# Side-chain changes in a nanobody against RIN2

The starting design is a 124-residue nanobody modelled against human Ras and Rab interactor 2 (RIN2). Its CDR1 and CDR2 loops lie along a target strand and the loop that follows, while CDR3 reaches a helix.

Target sequence: FQNYLRVAFQEVNSGCTGKTLLVRPYITTEDVCQICAEKFKVGDPEEYSLFLFVDETWQQLAEDTYPQKIKAELHSRPQPHIFHFVYKRIKN

Starting nanobody: QLQLQESGPGLVKPSETLSLTCTVSGGSISSRTYYWGWIRQPPGKGLEWIGHIFYTGNTHYNPSLKDRVTISVDTSKNQFSLKLSSVTAADTAVYYCARHYGSYYGRIPEFDYRGQGTLVTVSS

Predicted complex (target, then binder):
């Protein structure tokens, strides 16, 4: 059995790239950020965070939140929601 | 030991701005784990989440209120604040500041600490 989390990487002046991560259901946002820093080869990981984009709004995710739980909660809504997990700089 | 205390005017005129401050003591507002938020309870009704802020300044608001809400944080004073503009009688409620944890999607975010609450009445 596999659990996947799609994460977009956003940089200034370039398009988004994305990777599908194989993750455990209980992975924390802190762990996802660590994987993303390595996978996307950022040199200054403390300046980045994982964000949720849903309902045309951005939300910075705290370290002990659980992206797979968030995904499950969004999928349980009566209407389909388009959402993205985005690894990007905290400022701007 | 962590304590949250609301302060601000208890009476606001219609069309004006409701303004509250929450002072955090017994712990730091600069947290990578918690959000700092506002909830309210109108008379005879359930709790309604207003929004929350991360210590970095990143905010997330209840969609039904987002056009009227500004939440701010001042880490040097260990405080965060609420401004709710263009108030009407429907905004009369007990307002609480809270420390939220976990995720919020379609319900009130969970909280482990909350202030005692302050009644704000909107009246001419």
């Amino acid at each position: 059995f596999q659990n996947y989390l799609r994460v977009a990487f956003q940089e200034v002046n370039s398009g988004c790239t994305g990777k599908t991560l194989l993750v455990r259901p209980y992975i924390t946002t802190e762990d996802v950020c660590q994987i993303c820093a390595e996978k996307f080869k950022v040199g200054d990981p403390e300046e980045y965070s994982l964000f949720l984009f849903v309902d045309e709004t951005w939300q910075q995710l705290a370290e002990d939140t659980y992206p797979q739980k968030i995904k499950a909660e969004l999928h349980s809504r009566p209407q389909p929601h388009i959402f993205h997990f985005v690894y990007k700089r905290i400022k701007n | 030991q962590l304590q949250l205390q609301e302060s601000g005017p208890g009476l606001v005129k219609p069309s004006e701005t409701l303004s509250l401050t929450c002072t955090v003591s017994g712990g730091s507002i600069s947290s990578r784990t918690y959000y700092w938020g506002w909830i309210r309870q109108p008379p005879g009704k359930g709790l309604e989440w207003i929004g929350h802020i991360f210590y970095t300044g990143n905010t997330h608001y209840n969609p039904s209120l987002k056009d009227r809400v500004t939440i701010s944080v001042d880490t040097s004073k260990n405080q965060f604040s609420l401004k709710l503009s263009s108030v009407t009688a429907a905004d009369t409620a007990v307002y609480y500041c809270a420390r939220h944890y976990g995720s919020y999607y379609g319900r009130i975010p969970e909280f482990d600490y909350r202030g005692q609450g302050t009644l704000v009445t909107v009246s001419s």

Numbering is sequential along each chain and follows no antibody scheme. Nanobody R32, T33 and Y35 meet the target between Q60 and D64. Nanobody F54, T56, N58 and H60 gather around target Q59 and Q60, and nanobody Y105 rests on the helix at I70, E73 and L74.

All structures and outcomes here come from a prediction model, and binding was never measured. Each mutant is built from and compared with the reference, the best design so far.

## Mutant 1

What do R32N, F54T and Y105I do to the nanobody?

They are predicted to impair binding severely. In the reference, R32 forms a salt bridge with target E63, F54 lies against target Q60 and A62, and Y105 covers the helix. With the charge and both rings gone, the nanobody has no reliable placement, and no single change can be blamed.

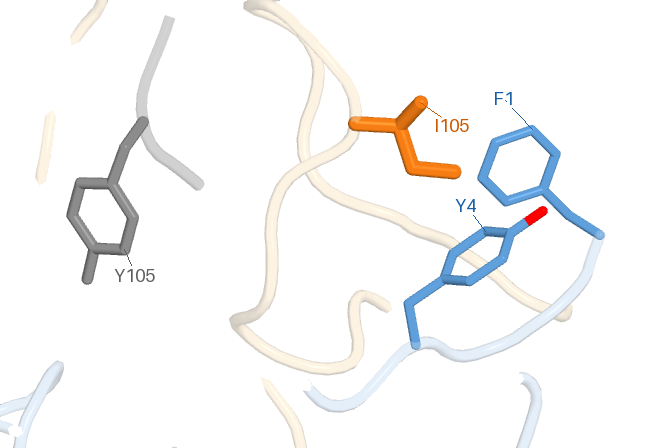
Y105I near target F1 and Y4, with the reference laid onto the new pose; the old side chain is gray, the new one orange and target residues blue. The close-ups each come from a single predicted structure, whose polar contacts are dashed; the discussion ignores those that don't recur across predictions.

## Mutant 2

How does the combination R32I, H60T and Y105N fare?

Computed binding goes down sharply, and the model cannot settle on a pose. Isoleucine cannot form the salt bridge to target E63, threonine may be too short to reach target Q59, and asparagine offers the helix little hydrophobic surface. Any of these could contribute.

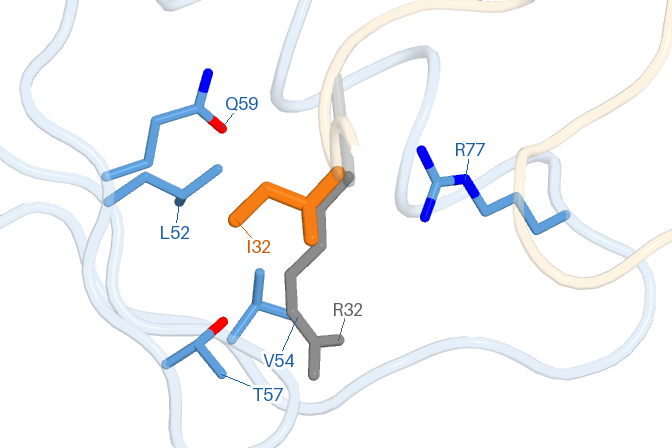
R32I near target L52, V54, T57, Q59 and R77, with the reference overlaid on the new pose.

## Mutant 3

What follows from F54Q, H60W and Y105H?

This set is predicted to be very harmful. It alters the side chains lying against target Q59, Q60, A62 and the helix all at once. The resulting pose is too uncertain to show what the replacements do.

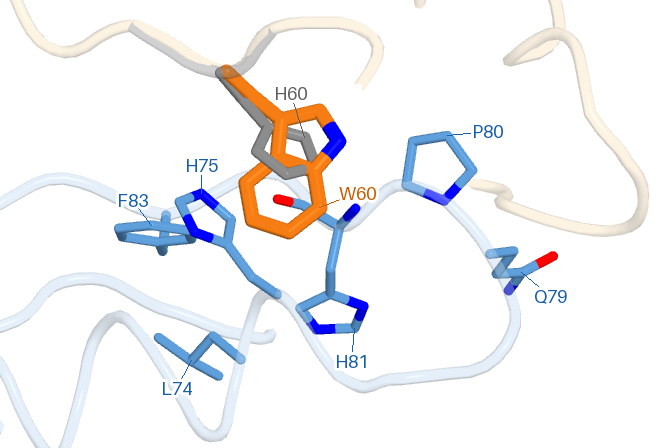
H60W near target L74, H75, Q79, P80, H81 and F83, with the reference overlaid on the new pose.

## Mutant 4

What happens with F54Y, H60Y and Y104V?

Computed binding goes up, and this mutant becomes the reference. Y54 keeps the packing against target Q60 and A62, while Y60 stays against target Q59 without histidine's hydrogen bond. V104 grazes that same glutamine, where Y104 had no steady partner, and nanobody Y105 loses its packing on target E73. These contacts do not explain the gain, which belongs to the three changes as a set.

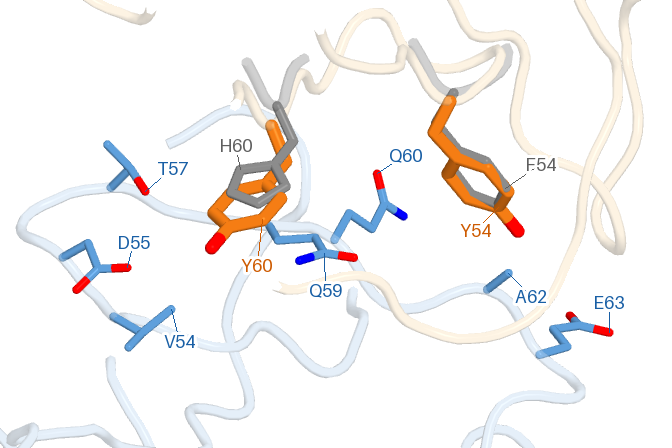
H60Y and F54Y with target V54, D55, T57, Q59, Q60, A62 and E63.

## Mutant 5

How does the design respond to R32S, Y54F and Y60H?

The changes are predicted to impair binding greatly, leaving no dependable pose. Two of them restore residues that the starting design docked with. Suspicion therefore falls on R32S, which removes the charge paired with target E63, though it is not tested alone.

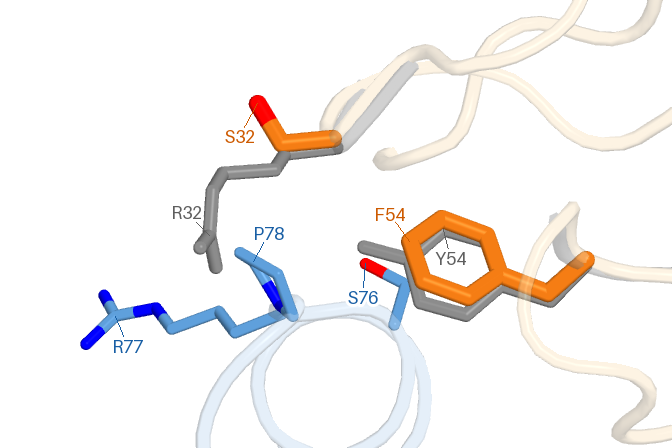
Y54F and R32S near target S76, R77 and P78, with the reference overlaid on the new pose.

## Mutant 6

What does T56L do by itself?

It is predicted to be very harmful. Nanobody T56 hydrogen-bonds to target Q60 and fits against both it and target I90. With leucine, the model finds no convincing placement. Leucine is larger and has no hydroxyl, so the site may need the hydrogen bond, a small side chain, or both.

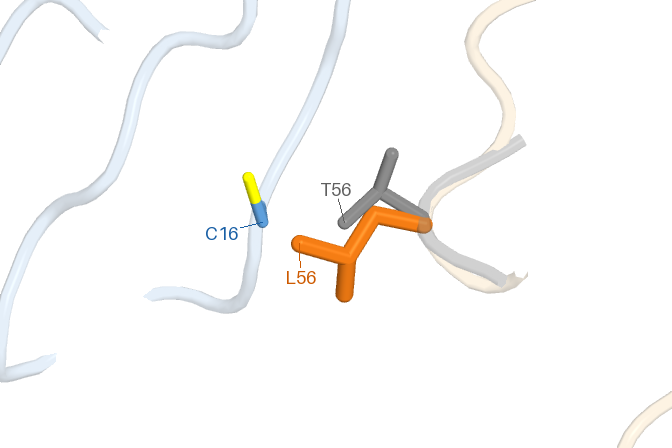
T56L near target C16, with the reference overlaid on the new pose.

## Mutant 7

What about Y54F together with T56Y?

Computed binding drops steeply, and the pose is again uncertain. Tyrosine has a hydroxyl, but holds it much farther out than the one threonine offers target Q60. Crowding at nanobody position 56 would fit both this result and T56L, although Y54F may share the blame.

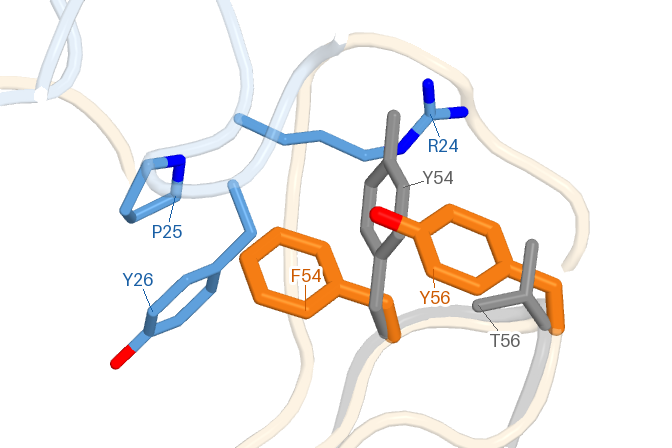
Y54F and T56Y near target R24, P25 and Y26, with the reference overlaid on the new pose.

## Mutant 8

What is the effect of S103M in CDR3?

It is predicted to be harmless but no real help, so the reference stays. Serine only brushes target T65, I70 and E73, whereas methionine packs against target Q59, L61 and I70. Elsewhere, nanobody T33 gains a hydrogen bond to target D64, but nanobody Y105 leaves target L52 and I70. Such gains and losses may cancel.

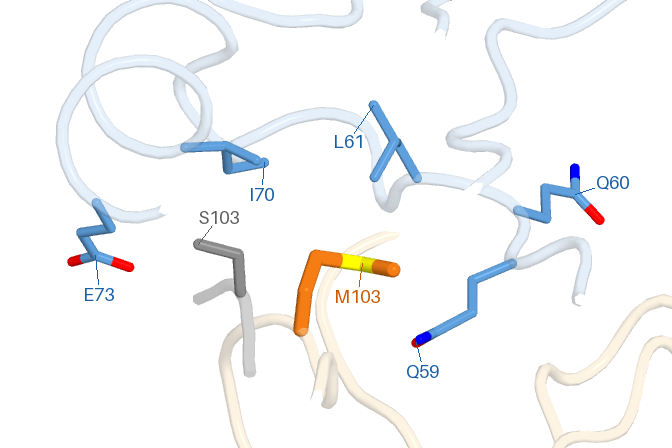
S103M with target Q59, Q60, L61, I70 and E73.

## Mutant 9

And S103F, at the same position?

Phenylalanine is predicted to improve binding and is carried forward. Its ring lies against target L52, Q59 and I70. Nanobody Y105 again leaves target L52 and I70, but now gains packing on target V54 and a hydrogen bond to target D55. The backbone of nanobody V104 also bonds to target Q59. A rigid ring may fill this largely hydrophobic patch and position the loop better than serine or flexible methionine.

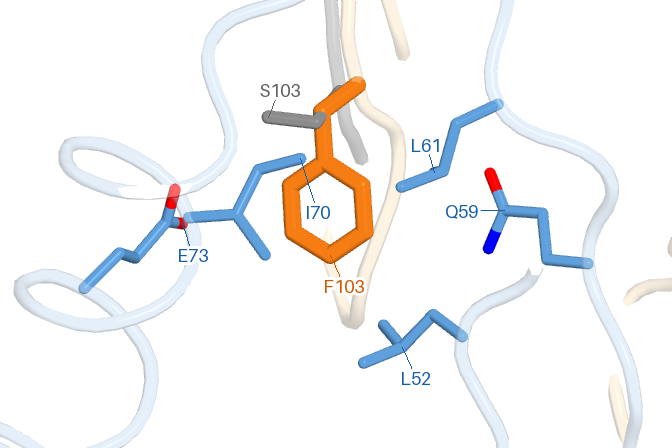
S103F with target L52, Q59, L61, I70 and E73.

## Mutant 10

What comes of V104L, one residue along?

Computed binding goes down, so valine stays. Either residue hydrogen-bonds to target Q59 through its backbone, and the longer side chain adds no contact. Nanobody F103 loses its packing on that glutamine, which may outweigh a new salt bridge between nanobody R32 and target E46.

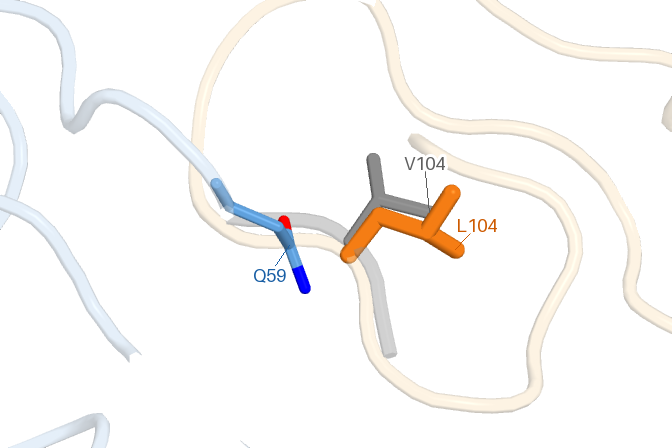
V104L with target Q59.

## Mutant 11

How does Y101Q compare with the reference?

Computed binding is about the same, and the change is not kept. Tyrosine packs against target D64, while glutamine hydrogen-bonds to it. Among other shifts, nanobody H52 gains contact with target Q59, and nanobody R107 loses its salt bridge to target E73. The overall trade appears even.

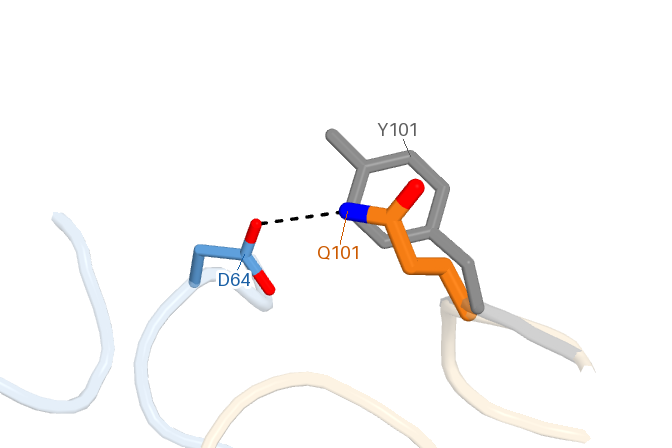
Y101Q with target D64.

## Mutant 12

What does Y60K do in CDR2?

It is predicted to impair binding severely. Nanobody Y60 lies across target T57 and Q59, and with lysine there is no trustworthy pose. Histidine and tyrosine both allow docking, which suggests that this strand suits a flat ring better than a flexible, charged chain.

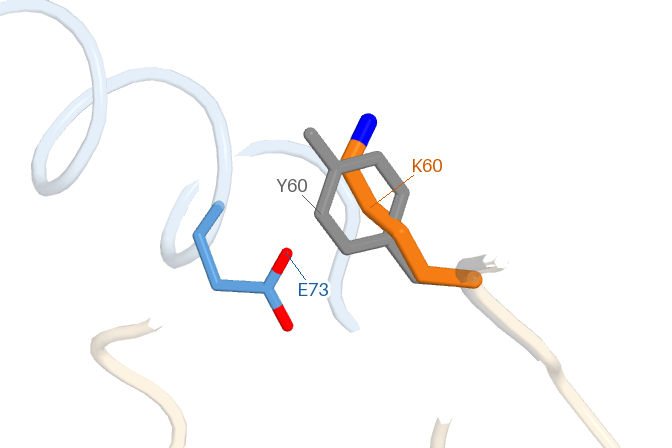
Y60K near target E73, with the reference overlaid on the new pose.

## Mutant 13

How does N58Y fare?

It is predicted to be helpful and joins the reference. Asparagine packs only against target Q60. Tyrosine keeps that contact, extends to target F51, W58 and I90, and hydrogen-bonds to target K88 and the backbone of I90. A ring with a polar tip seems well matched to this mixed surface, even though nanobody V104 loses its backbone bond to target Q59.

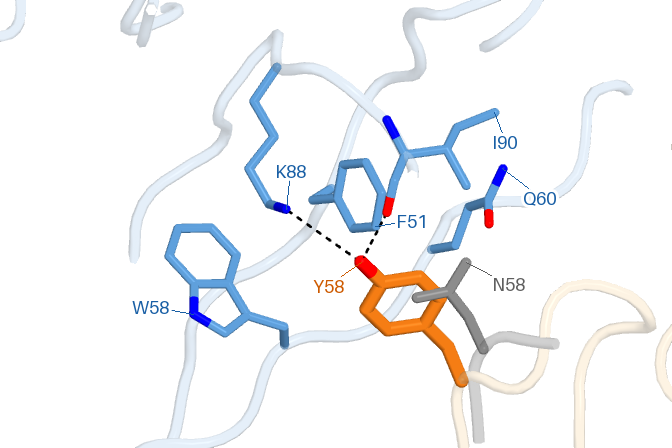
N58Y with target F51, W58, Q60, K88 and I90.

## Mutant 14

What happens when Y35I is paired with R107T?

Computed binding falls a long way, and the reference stands. Nanobody Y35 hydrogen-bonds to the target backbone at Q60 and A62, and nanobody R107 pairs with target E73. Neither replacement can reproduce those interactions, and the placement becomes unreliable. Their separate costs are unknown.

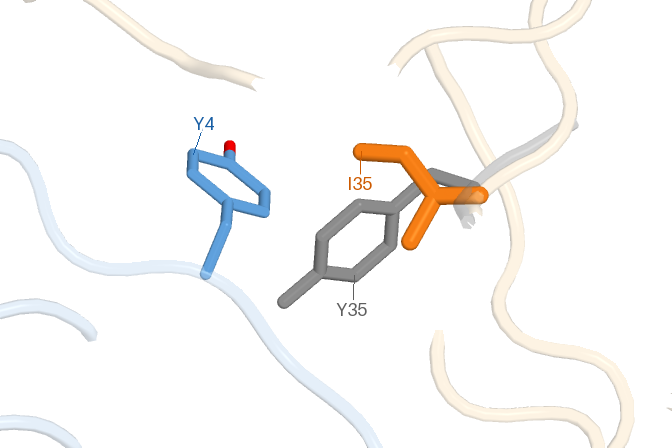
Y35I near target Y4, with the reference overlaid on the new pose.

## The best design

Mutant 13 ranks highest, with predicted binding far better than the start and a confidently modelled interface. It carries F54Y, N58Y, H60Y, S103F and Y104V.

Final nanobody: QLQLQESGPGLVKPSETLSLTCTVSGGSISSRTYYWGWIRQPPGKGLEWIGHIYYTGYTYYNPSLKDRVTISVDTSKNQFSLKLSSVTAADTAVYYCARHYGFVYGRIPEFDYRGQGTLVTVSS

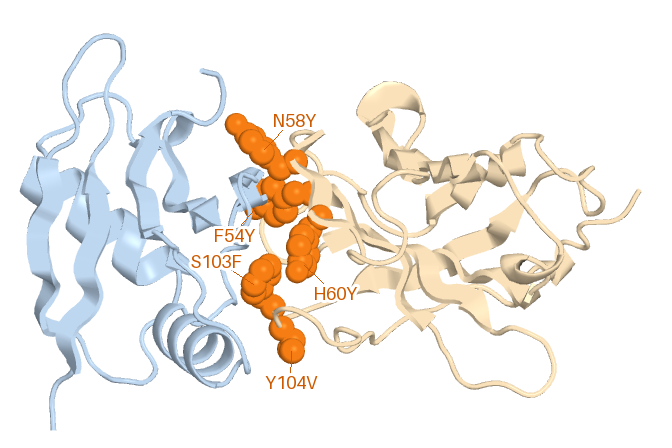
The whole final complex, with the target pale blue, the nanobody pale orange and side chains that differ from the start as orange spheres.

## What RIN2 wants from a binder

The predictions favor aromatic side chains around the target strand bearing Q59 and Q60. The clearest cases, each tested alone, are nanobody F103 against target L52, L61 and I70, and nanobody Y58, which combines packing with hydrogen bonds near target K88 and I90. Nanobody Y54, Y60 and V104 are favored as a group, and position 56 does best with small, polar threonine.

The best design also keeps nanobody R32 beside target E63, Y35 on the target backbone, Y105 against target V54, L74, R77 and H81, and R107 paired with target E73. Support for these is less direct, since they change only in combinations.

The predictions argue against bulk at nanobody position 56, lysine at 60, leucine at 104, and removing several rings or charges together. Extra contacts alone are no guarantee of better computed binding, as methionine at nanobody position 103 shows.